Designing a nanobody against a bacterial PIN domain

An arginine projects from a helix of the target, a bacterial PIN domain-containing protein, at a site that also offers a hydrophobic patch and several glutamates. The binder is a nanobody. Every statement about binding here is a prediction drawn from a modelled interface, with structures and outcomes alike computed rather than measured.

Target sequence: MKLISSDTNVWIDFLTIDRLDLPFKLPLIYLMNHEAIYNELVEPKGLSKKLLDLGLQGTELFEEEFFLAEVYRQRYQKLSVFDSIALAIAKHRVIPLLTGDGALRKAAKKEGVEVIGTIKLLDMLFENQIVDQIEYVECLRLFLTHNGGFIRLPTDELLKRIDQFE

Starting nanobody: EVQLVESGGGVVQPGGSLRLSCAASGFTFSRYVMSWVRQAPGKGPEWVSSILPNGGFTYYADSVKGRFTISRDNSKNTLYLQMNSLRPEDTALYYCAREGFFGRGRYDKSSQGTLVTVSS

Co-folded model of the target and the binder:
């Protein structure tokens, strides 16, 4: 069972297509700082409870992670405090970072932290035979339909994957 | 309408102290991470300090750690920055900002700023 440090954006993507259950069918344990769960996962109402019920795990910071988050907040002026915390957890525990945010992805790359985004997570669901081809394409089309609002995914990557099966 | 209004800037000698205040209105202040940011003449913005919504955790840039203290009073919708042992390099325009939700960028609202000048 592999640990993954999480920020908010990927959860919003899966929630928007009404498939928040899918990430939790992978053999992964999703970690998120306790304060971030209760302060960033406020919309829509009840999201934090739903994610905890599905298996999201809250974690307290180790002292080193607290100081590393300070370093990252200073080094990467575009990151929020909670972004910096998520990156610090991923770096310190030597685990991937789950994010769709461009600034956080760039910072993770500079820190040598592997990033997993929404589309990659859906690819993993297909590759692990948790969703079949029909369901995979359906999810891709739902992402495409809702793209441009709260979902901000690369349209070309969605279309490329859909085209592979049509 | 979201508003952030800061006060408390001025001219002070090296080694002196100042206390900045930031009054918030038009939003649920207690739900947001709040930050102080400064911008020295001819330089880009520099993050100074952040405080989590419940006030229990505070974060500082290396250049101010041990000298500055961020705090908040959620009952008064007010953010504070106590600045001690001020140095000439602390001279800057200081402003407060709230951090955005959902990775909406670092600061979705900022104040206008108050000038702090540290000189002999």
């Amino acid at each position: 069972m592999k640990l993954i440090s999480s920020d908010t954006n990927v959860w919003i993507d899966f929630l928007t297509i009404d498939r928040l259950d899918l990430p939790f069918k992978l053999p992964l344990i999703y970690l998120m700082n306790h304060e971030a769960i209760y302060n960033e996962l406020v919309e829509p109402k009840g999201l934090s409870k739903k994610l905890l019920d599905l298996g999201l795990q809250g974690t307290e910071l180790f002292e080193e992670e607290f100081f590393l988050a300070e370093v990252y907040r200073q080094r990467y002026q575009k990151l929020s405090v909670f972004d910096s915390i998520a990156l610090a957890i991923a770096k310190h525990r030597v685990i991937p970072l789950l994010t769709g945010d461009g600034a956080l992805r760039k910072a993770a790359k500079k820190e040598g932290v592997e990033v997993i985004g929404t589309i990659k997570l859906l690819d993993m669901l297909f590759e692990n035979q948790i969703v079949d081809q029909i369901e995979y394409v359906e999810c891709l089309r739902l992402f495409l339909t809702h793209n441009g609002g709260f979902i901000r995914l690369p349209t070309d990557e969605l279309l490329k994957r859909i085209d592979q099966f049509e | 309408e979201v508003q952030l209004v800061e006060s408390g800037g001025g001219v002070v000698q090296p080694g002196g102290s100042l206390r900045l205040s930031c009054a918030a209105s038009g939003f649920t202040f207690s739900r947001y991470v709040m930050s102080w940011v400064r911008q020295a003449p001819g330089k880009g913005p520099e993050w100074v300090s952040s405080i989590l919504p419940n006030g229990g955790f505070t974060y500082y840039a290396d250049s101010v750690k041990g000298r500055f203290t961020i705090s908040r009073d959620n009952s008064k919708n007010t953010l504070y920055l106590q600045m001690n042992s001020l140095r000439p390099e602390d001279t800057a325009l200081y402003y407060c900002a709230r951090e955005g939700f959902f990775g909406r960028g670092r600061y979705d609202k900022s104040s206008q700023g108050t000038l702090v000048t540290v000189s002999s």

Numbering runs sequentially along each chain, without an antibody scheme. The target's arginine is Arg73, and Val81 and Phe82 form the patch. All mutations are in the nanobody, and the residues they contact are the target's. Each mutant is built from and compared with the baseline, the best design so far.

Problem 1. Binder Ser50 grazes target Arg73 and Val81. What does Ser50Thr do?

Solution. It gives a predicted loss, so serine stays. Thr50 rests against Val81, and this added contact does not explain the result.

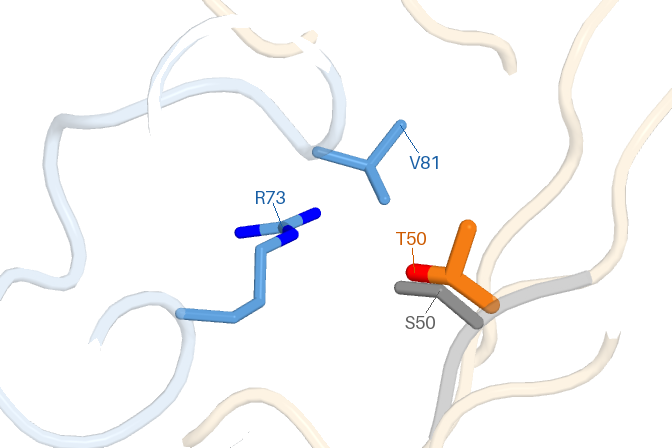
Ser50Thr beside target Arg73 and Val81, with the old side chain gray, the new one orange and target residues blue. Dashes in these pictures mark polar contacts in a single prediction; the description keeps to bonds found in a majority of the models.

Problem 2. Binder Ser35 brushes target Arg73. Binder Arg106 lies near that like charge, contacts Gln77 and Lys78, and hydrogen-bonds to the Gln77 backbone. How do Ser35Gln and Arg106Trp fare together?

Solution. The mutant is far less likely to bind, by the model, and is dropped. No reliable binding arrangement emerges. Either larger side chain might crowd the interface.

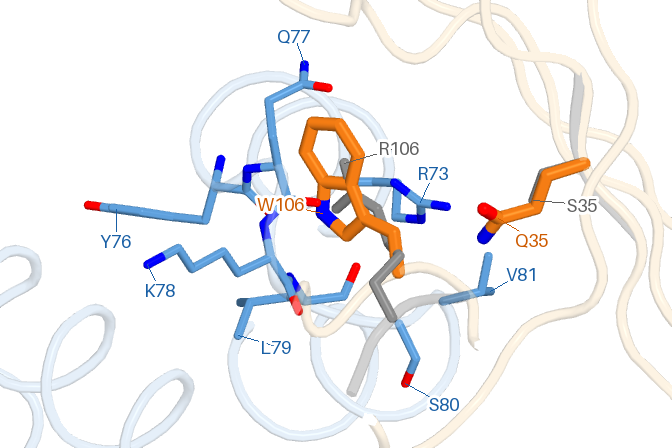
Arg106Trp and Ser35Gln overlaid on the baseline pose, near target Arg73, Gln77, Lys78 and Val81.

Problem 3. Binder Tyr107 hydrogen-bonds to target Arg73. What follows from Tyr107Phe?

Solution. A large predicted loss follows, and tyrosine is retained. The model cannot place this mutant with confidence. Since only a hydroxyl is removed, its bond to Arg73 probably helps anchor the nanobody.

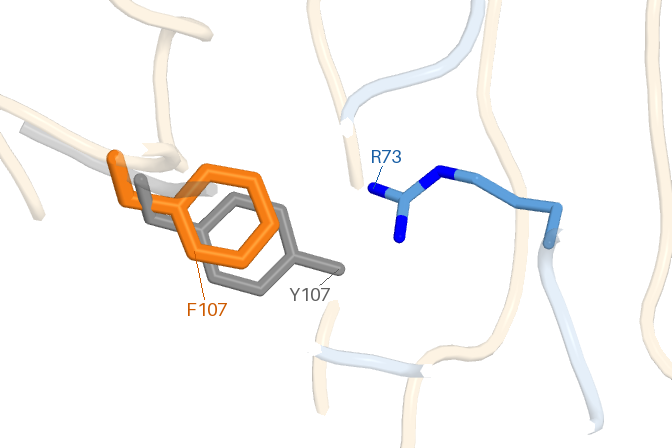
Tyr107Phe beside target Arg73.

Problem 4. Binder Asn54 has slight contact with target Glu35, while Tyr107 bonds to Arg73. What happens when Asn54Phe accompanies Tyr107Phe?

Solution. The pair underperforms in silico, and neither is kept. Phe54 lies against Asn39, while Phe107 only skims Arg73. The loss is milder than with Tyr107Phe alone, so the new packing may partly offset the missing hydrogen bond.

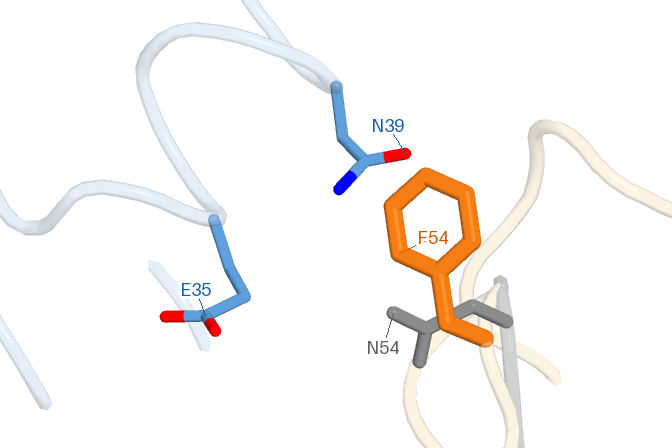
Asn54Phe with target Glu35 and Asn39.

Problem 5. Binder Arg31 leans on target Val42, and binder Val33 sits against Val81 and Phe82. What is the effect of Arg31Gln with Val33Tyr?

Solution. The combination is expected to reduce affinity sharply and is discarded. It yields no trustworthy pose. Tyrosine may be too large for the space valine fills on the hydrophobic patch, though neither mutation is tested alone.

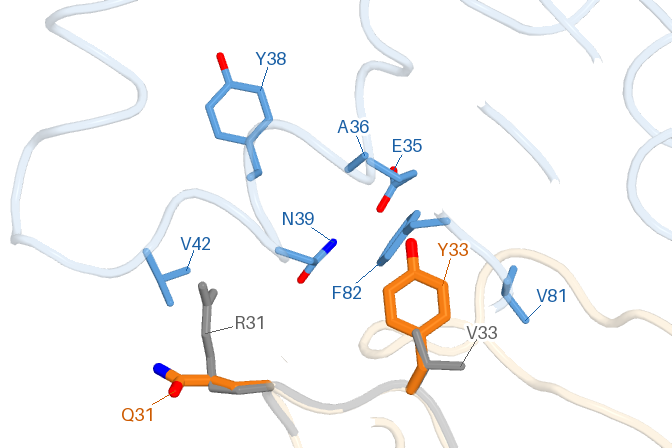
Val33Tyr and Arg31Gln overlaid on the baseline pose, near target Val42, Val81 and Phe82.

Problem 6. Binder Phe57 contacts target Glu35, and binder Arg104 just reaches Phe150. How does a mutant with Phe57Leu and Arg104Lys compare?

Solution. Predicted binding is about the same, and the baseline stands. Leu57 meets Phe66 instead, Lys104 has no lasting partner, and binder Arg106 picks up Leu79. The contacts gained may simply balance those lost.

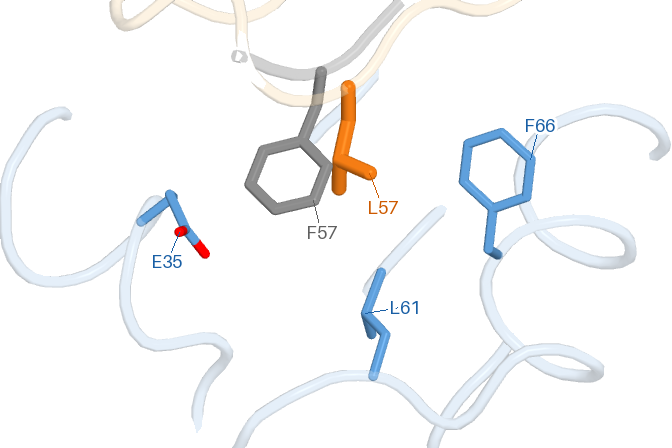
Phe57Leu among target Glu35, Leu61 and Phe66.

Problem 7. Binder Tyr59 nestles against target Phe66, Glu70 and Val81. What does Tyr59Asn do?

Solution. It underperforms severely in silico, so Tyr59 remains. The mutant's placement is uncertain. A short, polar asparagine probably cannot replace a ring that spans residues from two target helices.

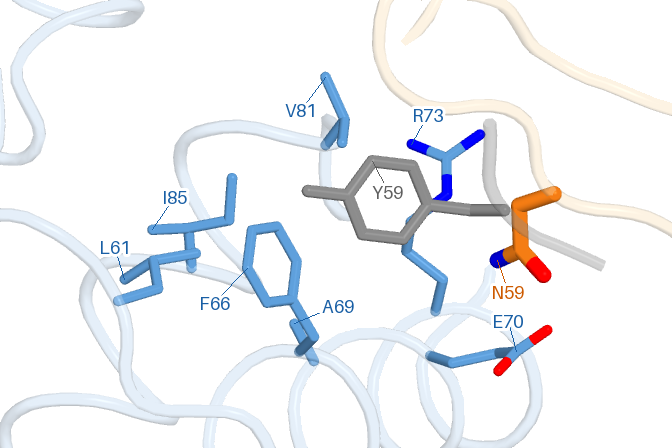
Tyr59Asn with target residues including Phe66, Glu70 and Val81.

Problem 8. Binder Thr58 lightly touches target Phe66 and Glu70, and binder Arg106 engages Gln77 and Lys78 near Arg73. What comes of Thr58Val plus Arg106Tyr?

Solution. The result is a large predicted loss, and both are set aside. No dependable complex forms in the model. Valine removes a hydroxyl and tyrosine removes a charge, but this mutant cannot show which matters.

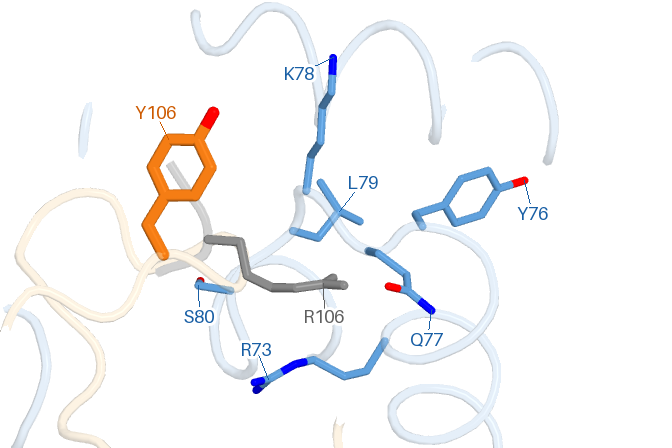
Arg106Tyr near target Arg73 and the stretch from Tyr76 to Ser80.

Problem 9. Binder Glu99 forms a salt bridge with target Arg73, contacts Ser80 and Val81, and hydrogen-bonds to the Val81 backbone. How does Glu99Ala fare?

Solution. By the model, it is much less likely to bind, so glutamate stays. The nanobody finds no convincing position. Alanine can supply neither the salt bridge nor the side-chain hydrogen bond, which likely accounts for the loss.

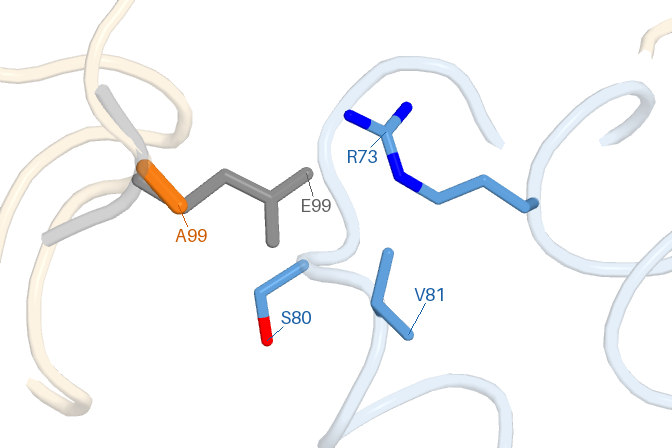
Glu99Ala overlaid on the baseline pose, with target Arg73, Ser80 and Val81.

Problem 10. The ring of binder Phe57 rests on target Glu35. What follows from Phe57Tyr?

Solution. It brings a predicted gain and enters the baseline. Tyr57 still rests on Glu35, so the contacts leave the gain unexplained. A hydroxyl may suit these polar surroundings, although no new hydrogen bond appears.

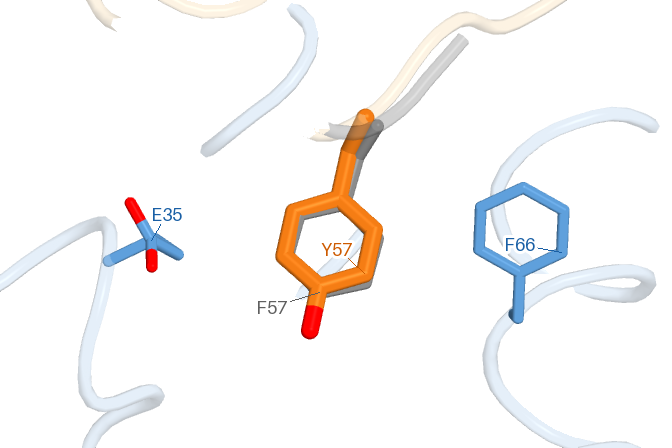
Phe57Tyr with target Glu35 and Phe66.

Problem 11. With Tyr57 in place, binder Tyr59 still contacts target Phe66, Glu70 and Val81. What does Tyr59Asn do in this setting?

Solution. Again it is expected to reduce affinity greatly, and it is rejected. No reliable pose results, suggesting that the nearby Tyr57 cannot cover for the missing ring.

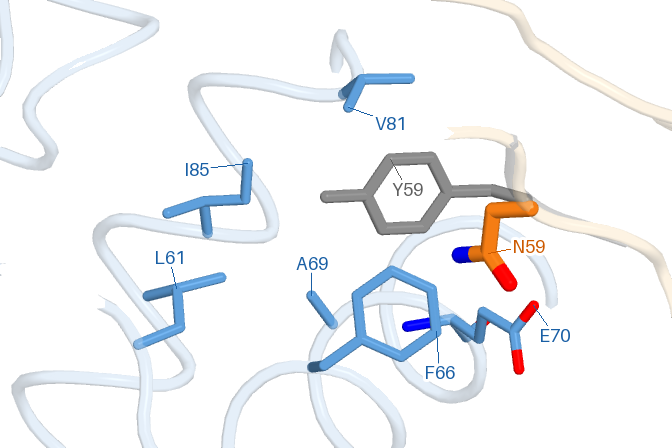
Tyr59Asn overlaid on the baseline pose, near target Phe66, Glu70 and Val81.

Problem 12. Binder Tyr57 contacts target Glu35, and binder Phe102 now lies against Thr8, Asn9 and Ile12. How do Tyr57Phe and Phe102Leu fare together?

Solution. They underperform in silico, leaving the baseline unchanged. Phe57 meets Phe66, and Leu102 keeps Thr8 and Ile12 but loses Asn9. Binder Phe101 also leaves Val42, and binder Arg104 approaches the like charge of target Arg152. Undoing the earlier gain at position 57 probably contributes, so the leucine's share is unclear.

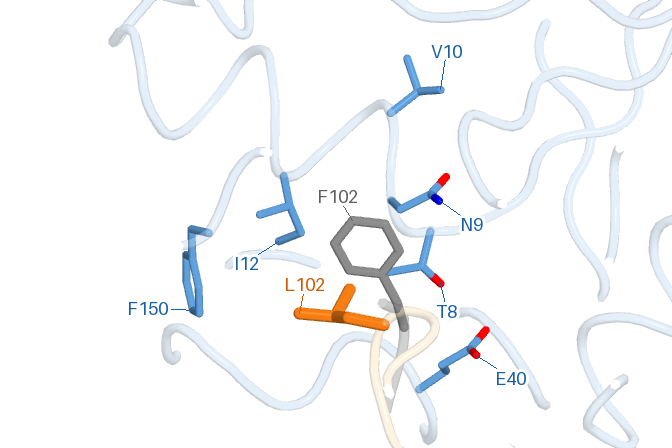
Phe102Leu with target residues including Thr8, Asn9 and Ile12.

Problem 13. Binder Ser50 skims target Arg73 and Val81, while binder Gly103 has no consistent partner. What is the effect of Ser50Ile with Gly103Trp?

Solution. The predicted loss is large, and neither carries forward. The model settles on no clear pose. Isoleucine branches near the backbone, as the earlier threonine does, and may fit poorly at position 50. Replacing the flexible glycine could also distort its loop.

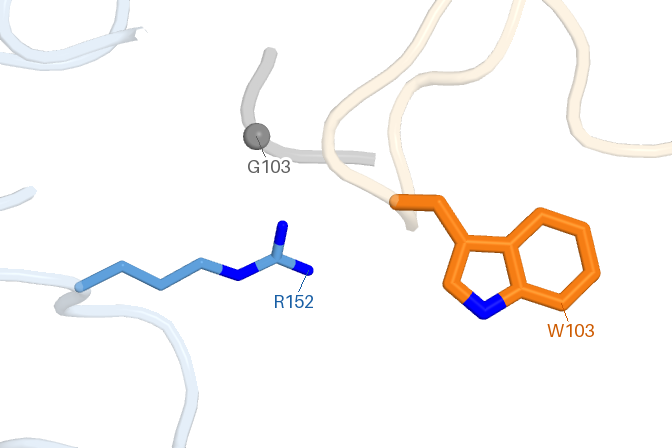
Gly103Trp overlaid on the baseline pose, beside target Arg152.

Problem 14. In the current baseline, binder Arg106 lies along target Lys78. What does Arg106Tyr do alone?

Solution. It is roughly neutral in silico and is not adopted. Tyr106 contacts Gln77 and Lys78, and binder Tyr57 gains Phe66. Arginine therefore seems dispensable here. The loss in Problem 8 may stem from Thr58Val or from the pairing, although that baseline differs at position 57.

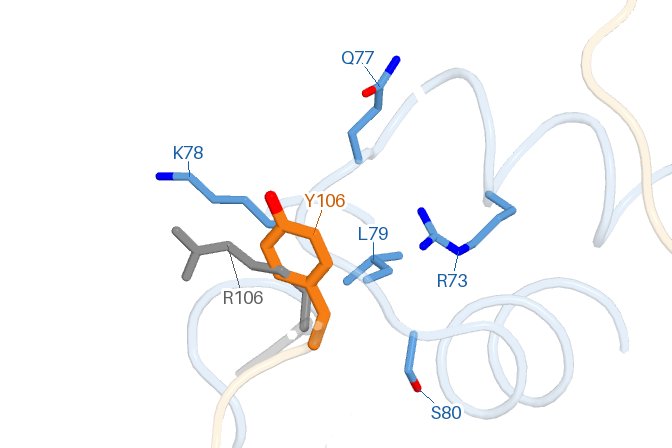
Arg106Tyr with target Arg73 and the loop from Gln77 to Ser80.

Problem 15. Binder Ser50 grazes target Arg73 and Val81, and binder Tyr59 sits against Phe66, Glu70 and Val81. What comes of Ser50Trp plus Tyr59Lys?

Solution. The mutant is far less likely to bind, by the model, and is dropped. Its position on the target is unresolved. Added bulk at 50 and loss of the ring at 59 are both plausible causes, and any attraction between lysine and Glu70 appears insufficient.

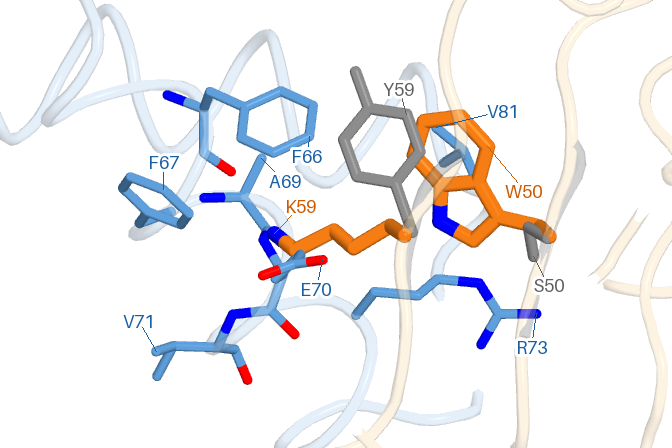
Tyr59Lys and Ser50Trp overlaid on the baseline pose, near target Phe66, Glu70, Arg73 and Val81.

Problem 16. Binder Phe101 contacts target Val42, and binder Arg106 contacts Lys78. How does Phe101Arg with Arg106Gln compare?

Solution. The pair is expected to enhance affinity, and both join the baseline. Arg101 only brushes Asn39, Glu40 and Val42, Gln106 grazes Lys78, and binder Tyr57 shifts from Glu35 to Phe66. These light contacts do not explain the gain. Moving positive charge away from target Arg73 and Lys78 and toward Glu40 may help, but neither mutation can be credited alone.

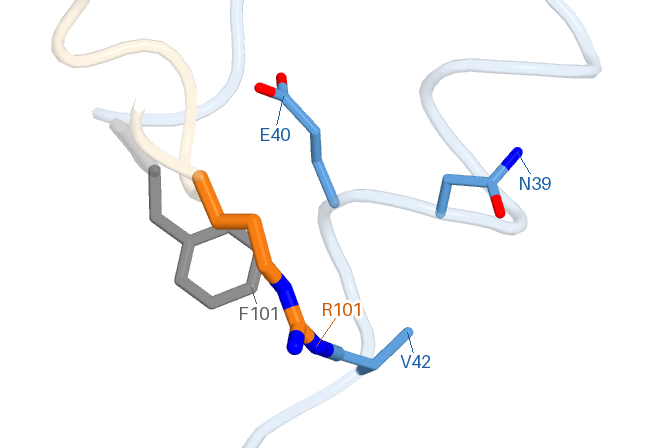
Phe101Arg with target Asn39, Glu40 and Val42.

Problem 17. Binder Arg31 now leans on target Tyr38 and hydrogen-bonds to its backbone, while binder Gln106 just reaches Lys78. What follows from Arg31Thr with Gln106Leu?

Solution. This mutant outperforms in silico and becomes the baseline. Thr31 makes only glancing contact with Asn39, whereas Leu106 settles against Lys78 and Ser80. Leucine may suit the hydrocarbon part of the lysine side chain, though the two mutations' contributions cannot be separated.

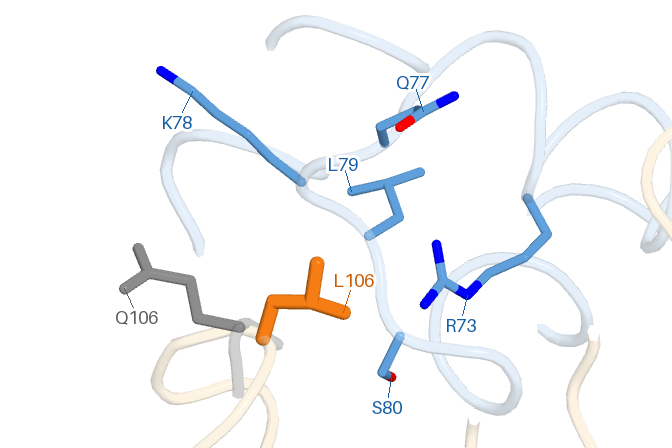
Gln106Leu with target residues including Lys78 and Ser80.

That mutant is the best design overall, with a large predicted gain over the start. It carries Arg31Thr, Phe57Tyr, Phe101Arg and Arg106Leu.

Final nanobody: EVQLVESGGGVVQPGGSLRLSCAASGFTFSTYVMSWVRQAPGKGPEWVSSILPNGGYTYYADSVKGRFTISRDNSKNTLYLQMNSLRPEDTALYYCAREGRFGRGLYDKSSQGTLVTVSS

Its interface is modelled with confidence. Binder Arg101 now hydrogen-bonds to the backbone of target Asn39 and rests on Val42, binder Asn54 hydrogen-bonds to Glu35, and binder Phe102 contacts Thr8.

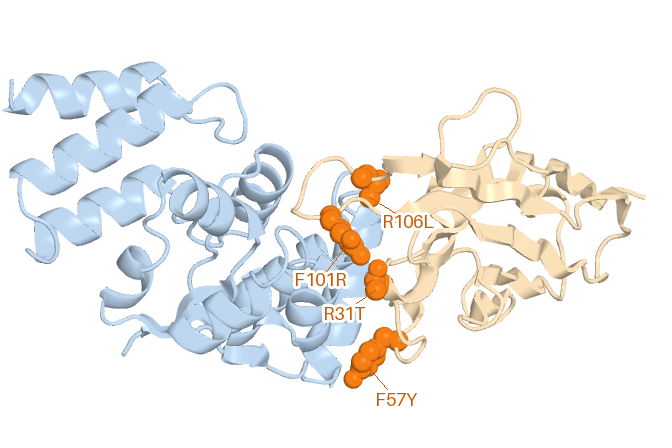
The whole final complex, with the target pale blue, the binder pale orange and side chains that differ from the start as orange spheres.

The predictions favor a binder that meets target Arg73 with a carboxylate at position 99 and a tyrosine hydroxyl at 107, and that lays the ring of Tyr59 across target Phe66, Glu70 and Val81. Single mutations support each of these three positions. Around them, binder Val33 and Leu52 cover the hydrophobic patch, Trp47 lies against target Arg73 and Gln74, and Lys65 pairs with target Glu70, though none of these is tested alone.

Elsewhere, the model prefers tyrosine to phenylalanine at binder position 57. It also favors designs with arginine at 101, threonine at 31 and an uncharged residue such as leucine at 106, on the evidence of paired mutations. The changes it disfavors are enlarging Ser50, removing the ring at 59 and stripping away either polar partner of target Arg73. Less certainly, bulk at binder positions 33, 35 and 103 and valine at 58 are also best avoided.